A minibinder against a Cystobacterineae acetyltransferase

Target sequence: MPSDKKPGDWKSRLDELGQRDAENQGKVVVPEQVEWETRLPHESATMGTEILAFDGERRLGHAYLSDRAAGVAWLELLYVIPRARRQGLGAKILRSVESYCSAHGVREIQGEVSINDYTETEEEVEETAAWFEERGFTRRKNGRAHWVISKSIN

Starting binder sequence: MSKEARELLREFEEIYREAIEKGDYEKAIEEFRALIEILDKYPSDNLDYLRFMAKFFLRRLERRLQ

A model of the two together, with the target as the first chain:
Amino acid sequence: MPSDKKPGDWKSRLDELGQRDAENQGKVVVPEQVEWETRLPHESATMGTEILAFDGERRLGHAYLSDRAAGVAWLELLYVIPRARRQGLGAKILRSVESYCSAHGVREIQGEVSINDYTETEEEVEETAAWFEERGFTRRKNGRAHWVISKSIN
Amino acid sequence: MSKEARELLREFEEIYREAIEKGDYEKAIEEFRALIEILDKYPSDNLDYLRFMAKFFLRRLERRLQ
Repeated sequence: MPSDKKPGDWKSRLDELGQRDAENQGKVVVPEQVEWETRLPHESATMGTEILAFDGERRLGHAYLSDRAAGVAWLELLYVIPRARRQGLGAKILRSVESYCSAHGVREIQGEVSINDYTETEEEVEETAAWFEERGFTRRKNGRAHWVISKSIN
Repeated sequence: MSKEARELLREFEEIYREAIEKGDYEKAIEEFRALIEILDKYPSDNLDYLRFMAKFFLRRLERRLQ
């Protein structure tokens, strides 16, 4: 039963899973053919569109989109697991996002790049913003180490 | 991701959804902080997504309190 779990039990289970998984670490190679899944807003706790990348049962990364305005999506998150990074998967996820947007009447993708839990320095913010620019986004400064990015979708 | 990790992710999602629906953010914030503390102990791809999602939910809840 999906809803049967007691609150106290799952911290223990998380701890147990963490110990076990730390013992089984290895390098993750992103396959040439990534498997894609899309979750619609009514299926997602974020209440946005999720685009997920898999290799079998392993989730390699994902993106979250929310509605900003009619025809405009906000890219809330683009994430790749650490051991699958720097293998081009981020770009594959972004292309999948753009393909989804094109097919669903989204004419513009917007987002922001700023210091947060995952982009911790001004240098990382700059690198991330440049990464989006290389992929056709434009950027506008919205504060210190804070960029608004956007791309028109045809 | 293992079956157990997917079950835990659903629990994280339920905590977040309930907090958003009820507008009761402080309890959920405390729960995610505790979960992140546990997750920070383990470098694991299977759980790294859980850690990332817990931080994602925490950040959004904190912004709603402001």

The binder has 66 residues in three helices. Its first two helices lie against a target helix carrying W10, L14 and D15, while its third reaches across a sheet bearing the target's H62, Y64, L77 and Y79. All structures and effects on binding described here come from computer prediction, not from experiment. Swap positions always refer to the binder, and each design is built from the best design so far and compared with it.

The first design swaps E to D at position 7 and F to Y at position 56, and is a poorer predicted binder. Beforehand, the binder's E7 forms a salt bridge with target R13, and its F56 rests against target T46, Y64 and L77. The variant cannot be placed reliably on the target, so its contacts and the cause of the decline are uncertain.

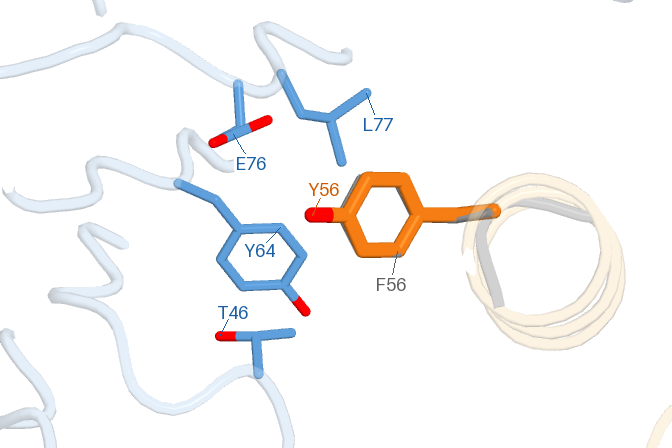
F to Y at position 56, overlaid on the earlier pose near target T46, Y64, E76 and L77, with the old side chain gray, the new one orange and target residues blue. Throughout, dashed lines are the polar contacts of just the one model drawn; some don't hold up in repeat predictions, and the text doesn't count them.

Swapping L to I at position 39 and N to S at position 46 leaves the modelled interaction about as strong. Isoleucine keeps the hydrophobic contact with target L14. The shorter serine loses asparagine's hydrogen bond to target D21 and only grazes that residue, at no evident net cost. The starting design stays in place.

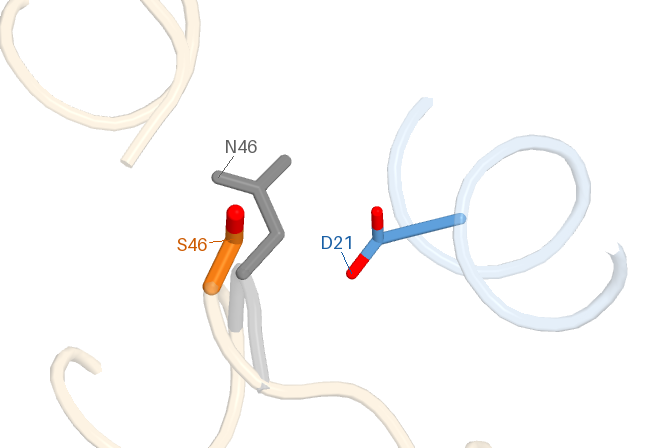
N to S at position 46, beside target D21.

With D to E at position 45, F to L at position 52 and R to Q at position 60, predicted binding is essentially unchanged. The original residues supply, respectively, a salt bridge to target R83, a ring against target H62, L77, Y79 and Y118, and a salt bridge to target E76. The new pose is too uncertain to show that these are dispensable, and the swaps are not kept.

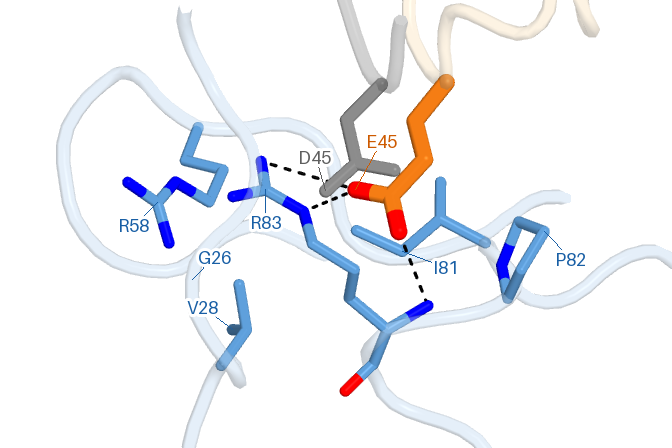
D to E at position 45, with target R58, I81, P82 and R83.

The next design combines M to H at position 1, L to A at position 35 and Y to V at position 49. It is a much better predicted binder and becomes the best design so far. The binder's first residue moves from target E57 to R20, and its A35 still meets target W10. Valine gives up the tyrosine's hydrogen bonds to target R59 and Y64 and its contact with H62 and Y79, but stays against R59. Smaller side chains may let the helices settle more closely, though no single swap can be credited.

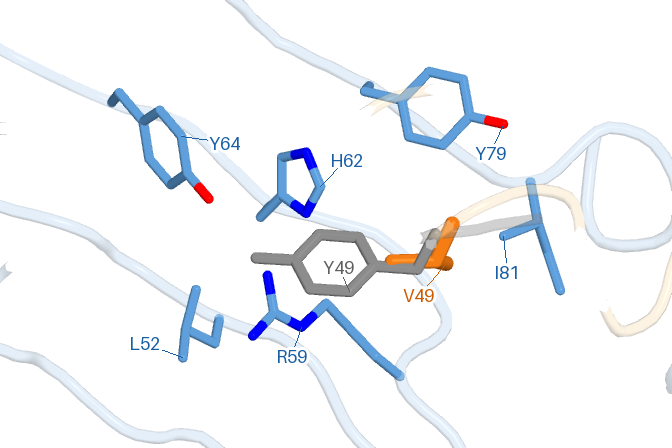
Y to V at position 49, among target R59, H62, Y64 and Y79.

E to V at position 13 with F to Y at position 57 is predicted to destabilize the complex greatly, and both are dropped. Valine cannot keep the glutamate's salt bridge to target R39, and the binder's R6 also loses its hold on target E37 and F54. Those losses may outweigh the tyrosine's new hydrogen bond to the backbone of target A45.

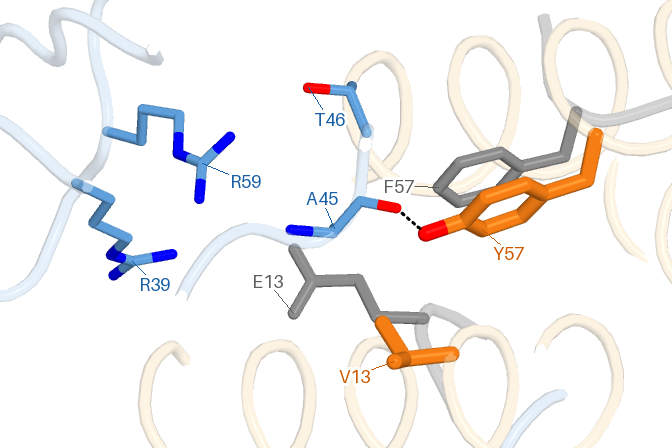
E to V at position 13 and F to Y at position 57, near target R39, A45, T46 and R59.

The modelled interaction gets weaker with N to V at position 46 and L to M at position 47, so the pair is set aside. Methionine extends the contact from target L17 to L14 and G18. Valine, however, cannot hydrogen bond to target D21, and the binder's S44 loses its own bond there. Since serine is tolerated at position 46, the trouble may be a nonpolar group beside an acid.

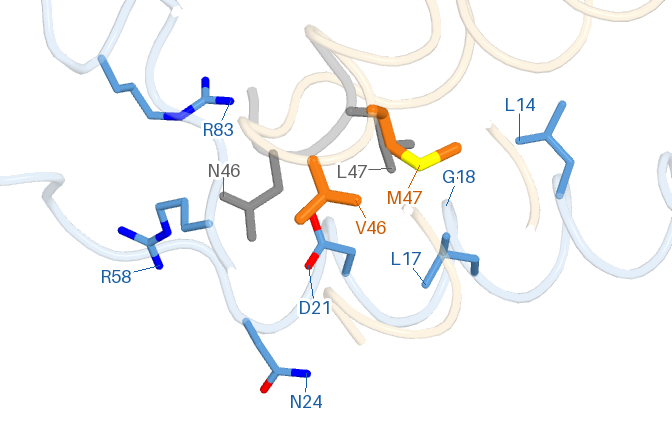
N to V at position 46 and L to M at position 47, with target L14, L17, G18 and D21.

Swapping R to M at position 6, K to R at position 41 and L to V at position 50 gives a poorer predicted binder, which is not kept. R41 preserves the salt bridge to target D15, while V50 loses a faint contact with target L14 and L17. Methionine gives up salt bridges to target E37 and E57 and leans on R59 instead. An uncharged residue may suit this highly charged patch poorly.

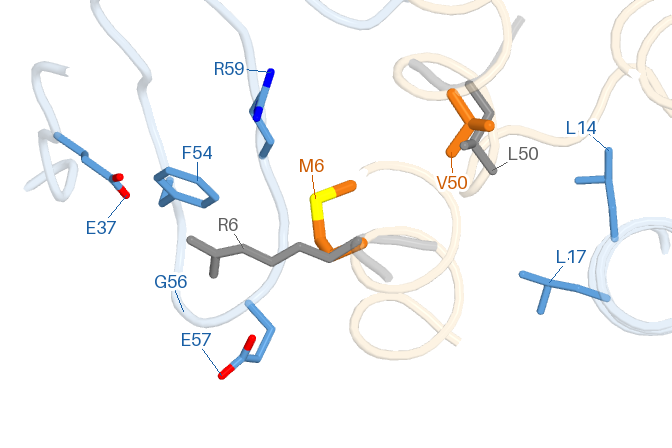
R to M at position 6 and L to V at position 50, with target L14, L17, E37, F54, E57 and R59.

Together, I to F at position 15 and P to D at position 43 are predicted to stabilize the complex, and both carry forward. The larger ring keeps the contact with target W10 and reaches P7 too. Where proline has no lasting contact, aspartate forms a salt bridge and a backbone hydrogen bond with target R83. The binder's E11 also gains a hydrogen bond to target W10. Either swap could account for the gain.

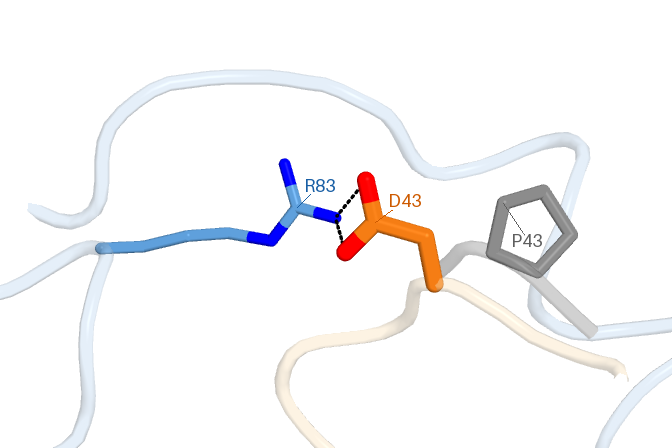
P to D at position 43, beside target R83.

A design with A to L at position 35, Y to N at position 42 and K to R at position 55 is a poorer predicted binder and is discarded. Leucine touches target W10 more fully, but arginine has less contact than lysine with target D117 and Y118. The largest loss of contact is at position 42, where tyrosine lies along target D15, G18 and Q19 and hydrogen bonds to D15. Asparagine seems too short to cover that surface.

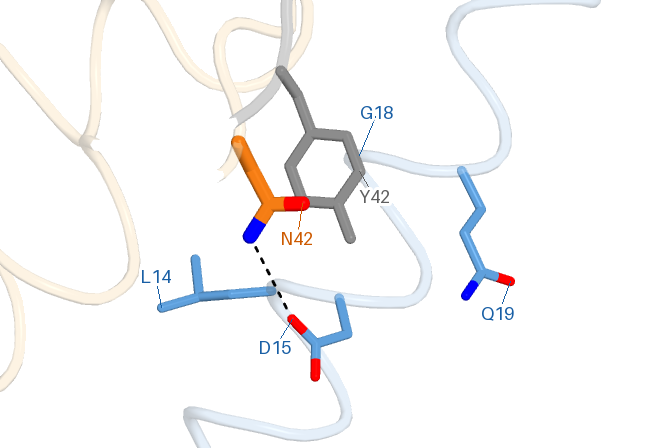
Y to N at position 42, along target L14, D15, G18 and Q19.

R to K at position 17 makes no real difference to the modelled interaction and is not adopted. Lysine rests against target A45 in place of arginine's hydrogen bond to the backbone of target S44, which suggests that this bond adds little.

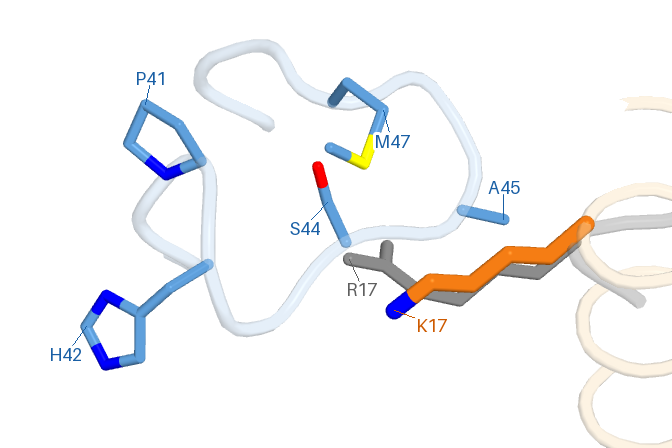
R to K at position 17, near target S44, A45 and M47.

On its own, L to M at position 47 makes the modelled interaction stronger, giving a new best design so far. Both side chains touch target L17 and G18, so the local contacts do not explain the gain, although flexible methionine may fit more easily. Elsewhere, the binder's E7 pairs with target R13 and its D45 meets target R58. The result points toward V46 as the liability in the earlier pairing, though the background has since changed.

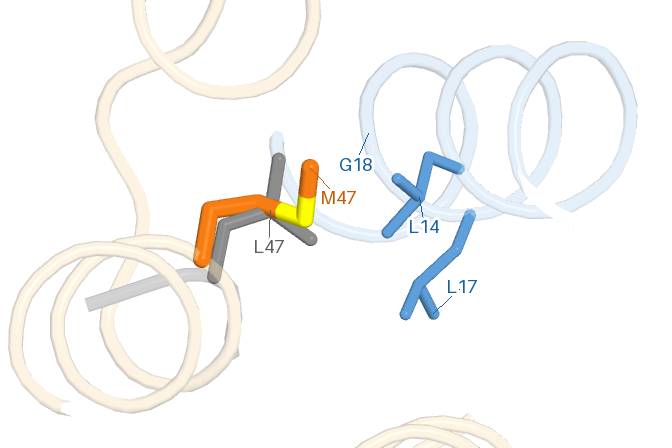
L to M at position 47, against target L14, L17 and G18.

E to W at position 7 is predicted to destabilize the complex and is left behind. Tryptophan lies against target R13 but cannot reproduce the glutamate's salt bridges with K5 and R13. The binder's E11 also loses its contacts with target W10 and R13, so the bulky ring probably disturbs its neighbor as well.

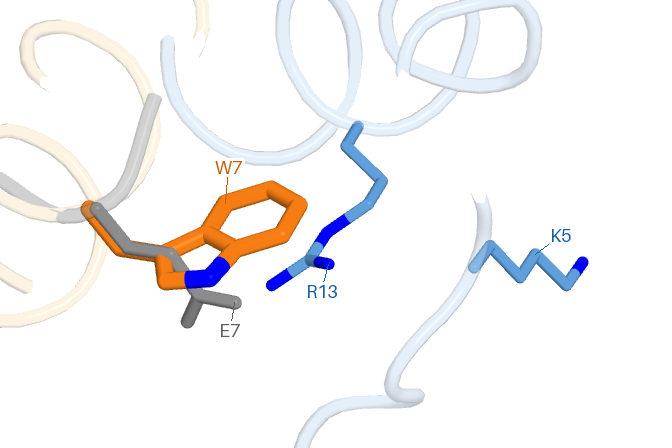
E to W at position 7, beside target K5 and R13.

Swapping E to M at position 11 and R to I at position 17 yields a poorer predicted binder, and neither is kept. Methionine still touches target W10 but forfeits the hydrogen bond to it and the salt bridges with target K5 and R13. Isoleucine stays against target A45 without the bond to S44. Lysine lacks that bond too without penalty, so position 11 is the likelier cause.

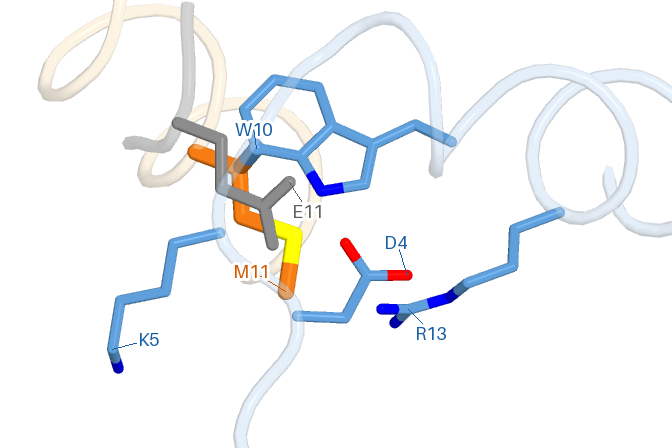
E to M at position 11, with target K5, W10 and R13.

The modelled interaction gets much weaker with F to W at position 12 and D to E at position 45, and both are dropped. W12 still meets target W10 and L14, but the binder's E11 loses its hold on target W10. E45 keeps a salt bridge to target R58, loses the one to R83 and comes close to the like charge of D21. Crowding and repulsion are both plausible, though E45 also appears in an earlier, uncertain design with no net change.

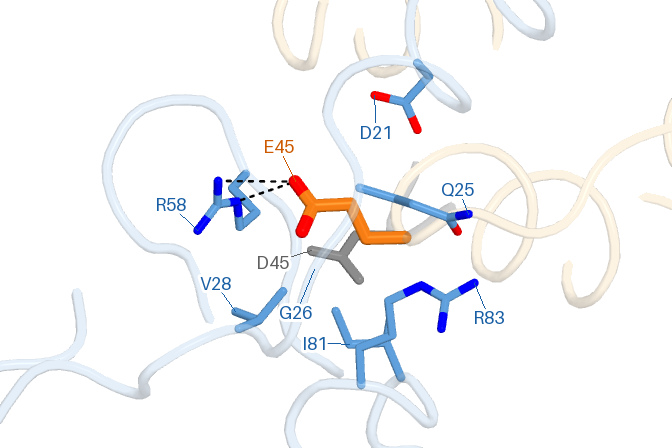
D to E at position 45, among target D21, V28, R58, I81 and R83.

Predicted binding holds level with R to K at position 17 and F to Y at position 56, and the best design so far stands. Lysine again keeps to target A45, while tyrosine retains target L77 but leaves Y64. As K17 is neutral alone, the added hydroxyl appears tolerated in this background.

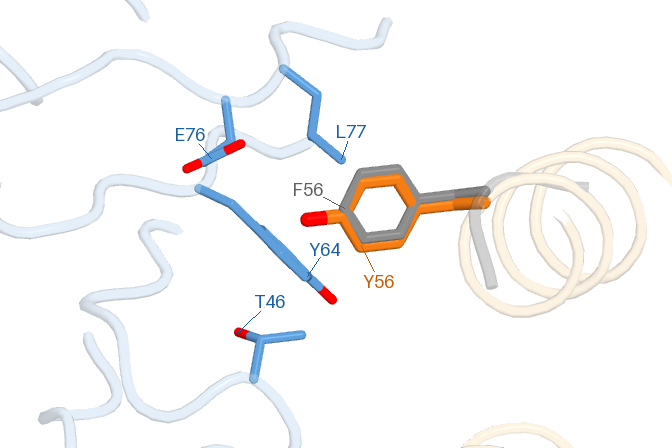
F to Y at position 56, near target T46, Y64, E76 and L77.

F to Y at position 32 with F to W at position 52 makes a poorer predicted binder, so neither carries forward. Y32 keeps the contact with target W10. W52 retains target L77, Y79 and Y118 and adds H62 and a backbone hydrogen bond to Y118, but the binder's D48 loses its bond to target Y79. The contacts give no clear explanation, and touching more of the target does not ensure a better fit.

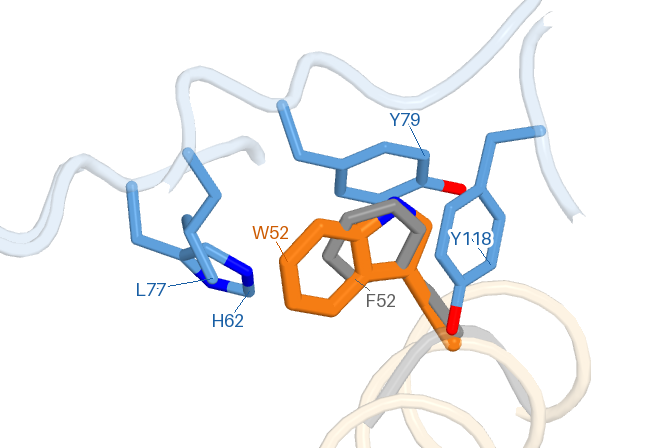
F to W at position 52, among target H62, L77, Y79 and Y118.

K to S at position 3 and R to E at position 6 are predicted to stabilize the complex, and both are kept. Serine largely withdraws from target E57. Arginine at position 6 sits near the like charge of target R39, whereas glutamate forms salt bridges with R39 and R59 and still touches F54. The binder's H1 now hydrogen bonds to target E35 and E37. The charge reversal is the likelier source of the gain, though it is not tested alone.

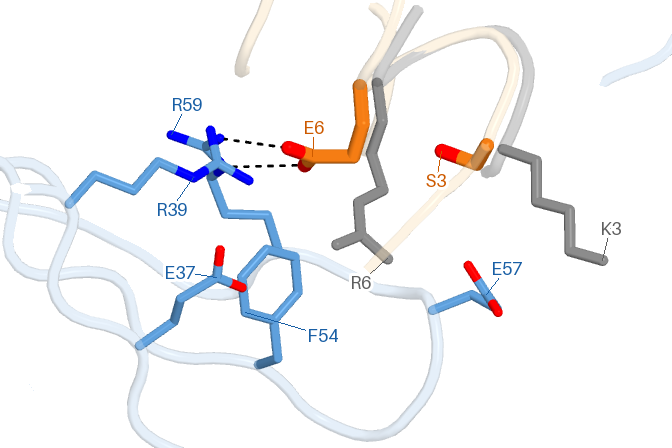
K to S at position 3 and R to E at position 6, with target E37, R39, F54, E57 and R59.

Swapping R to E at position 10 and E to R at position 31 leaves predicted binding about the same, and the pair is not adopted. E10 removes a like charge near target R39 but finds no stable partner. Position 31 shifts from target P7 to W10, while the binder's H1 loses its bonds to target E35 and E37. Gains and losses may cancel.

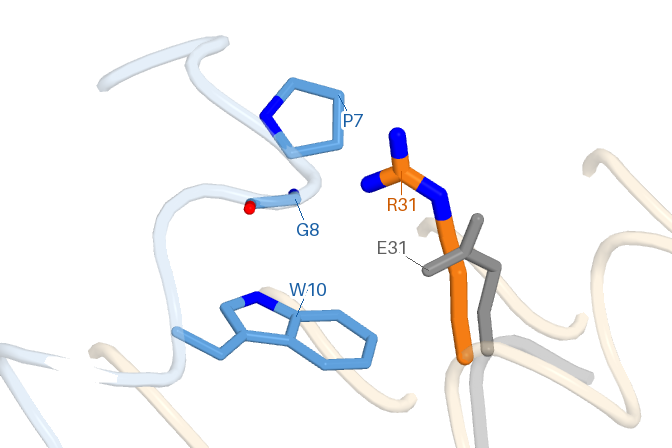
E to R at position 31, near target P7, G8 and W10.

The best design overall carries H1, S3, E6, F15, A35, D43, M47 and V49. It is a much better predicted binder than the starting design, and its interface is modelled with confidence.

Final binder sequence: HSSEAEELLREFEEFYREAIEKGDYEKAIEEFRAAIEILDKYDSDNMDVLRFMAKFFLRRLERRLQ

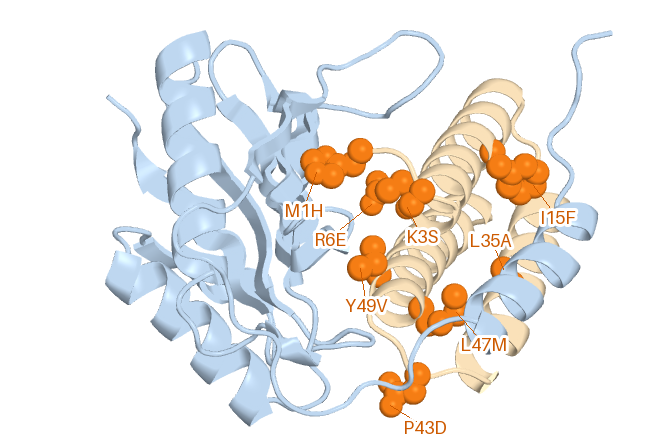
The final complex, with the target pale blue, the binder pale orange and side chains that differ from the start as orange spheres.

The predictions favor a hydrophobic cover for the target's W10 and L14, supplied by the binder's F12, F15, F32, I38 and L39. They favor methionine at position 47 against target L17 and G18, and tyrosine at position 42 along target D15 to Q19. On the target's sheet, the binder's F52, M53 and F56 cover L77 and its aromatic neighbors. Smaller residues at positions 35 and 49 accompany the largest predicted gain, though only alongside H1.

Around these surfaces, the predictions favor matched charges: glutamate at position 6 for target R39 and R59, glutamate at position 11 for target K5 and R13, and aspartate at position 45 for target R58 and R83. The binder's K41 pairs with target D15, and its polar S44 and N46 face target D21. The predictions disfavor tryptophan at position 7. With less certainty, because the swaps come in groups, they also disfavor nonpolar residues at positions 6, 11, 13 and 46, a short side chain at position 42, and tryptophan at positions 12 and 52.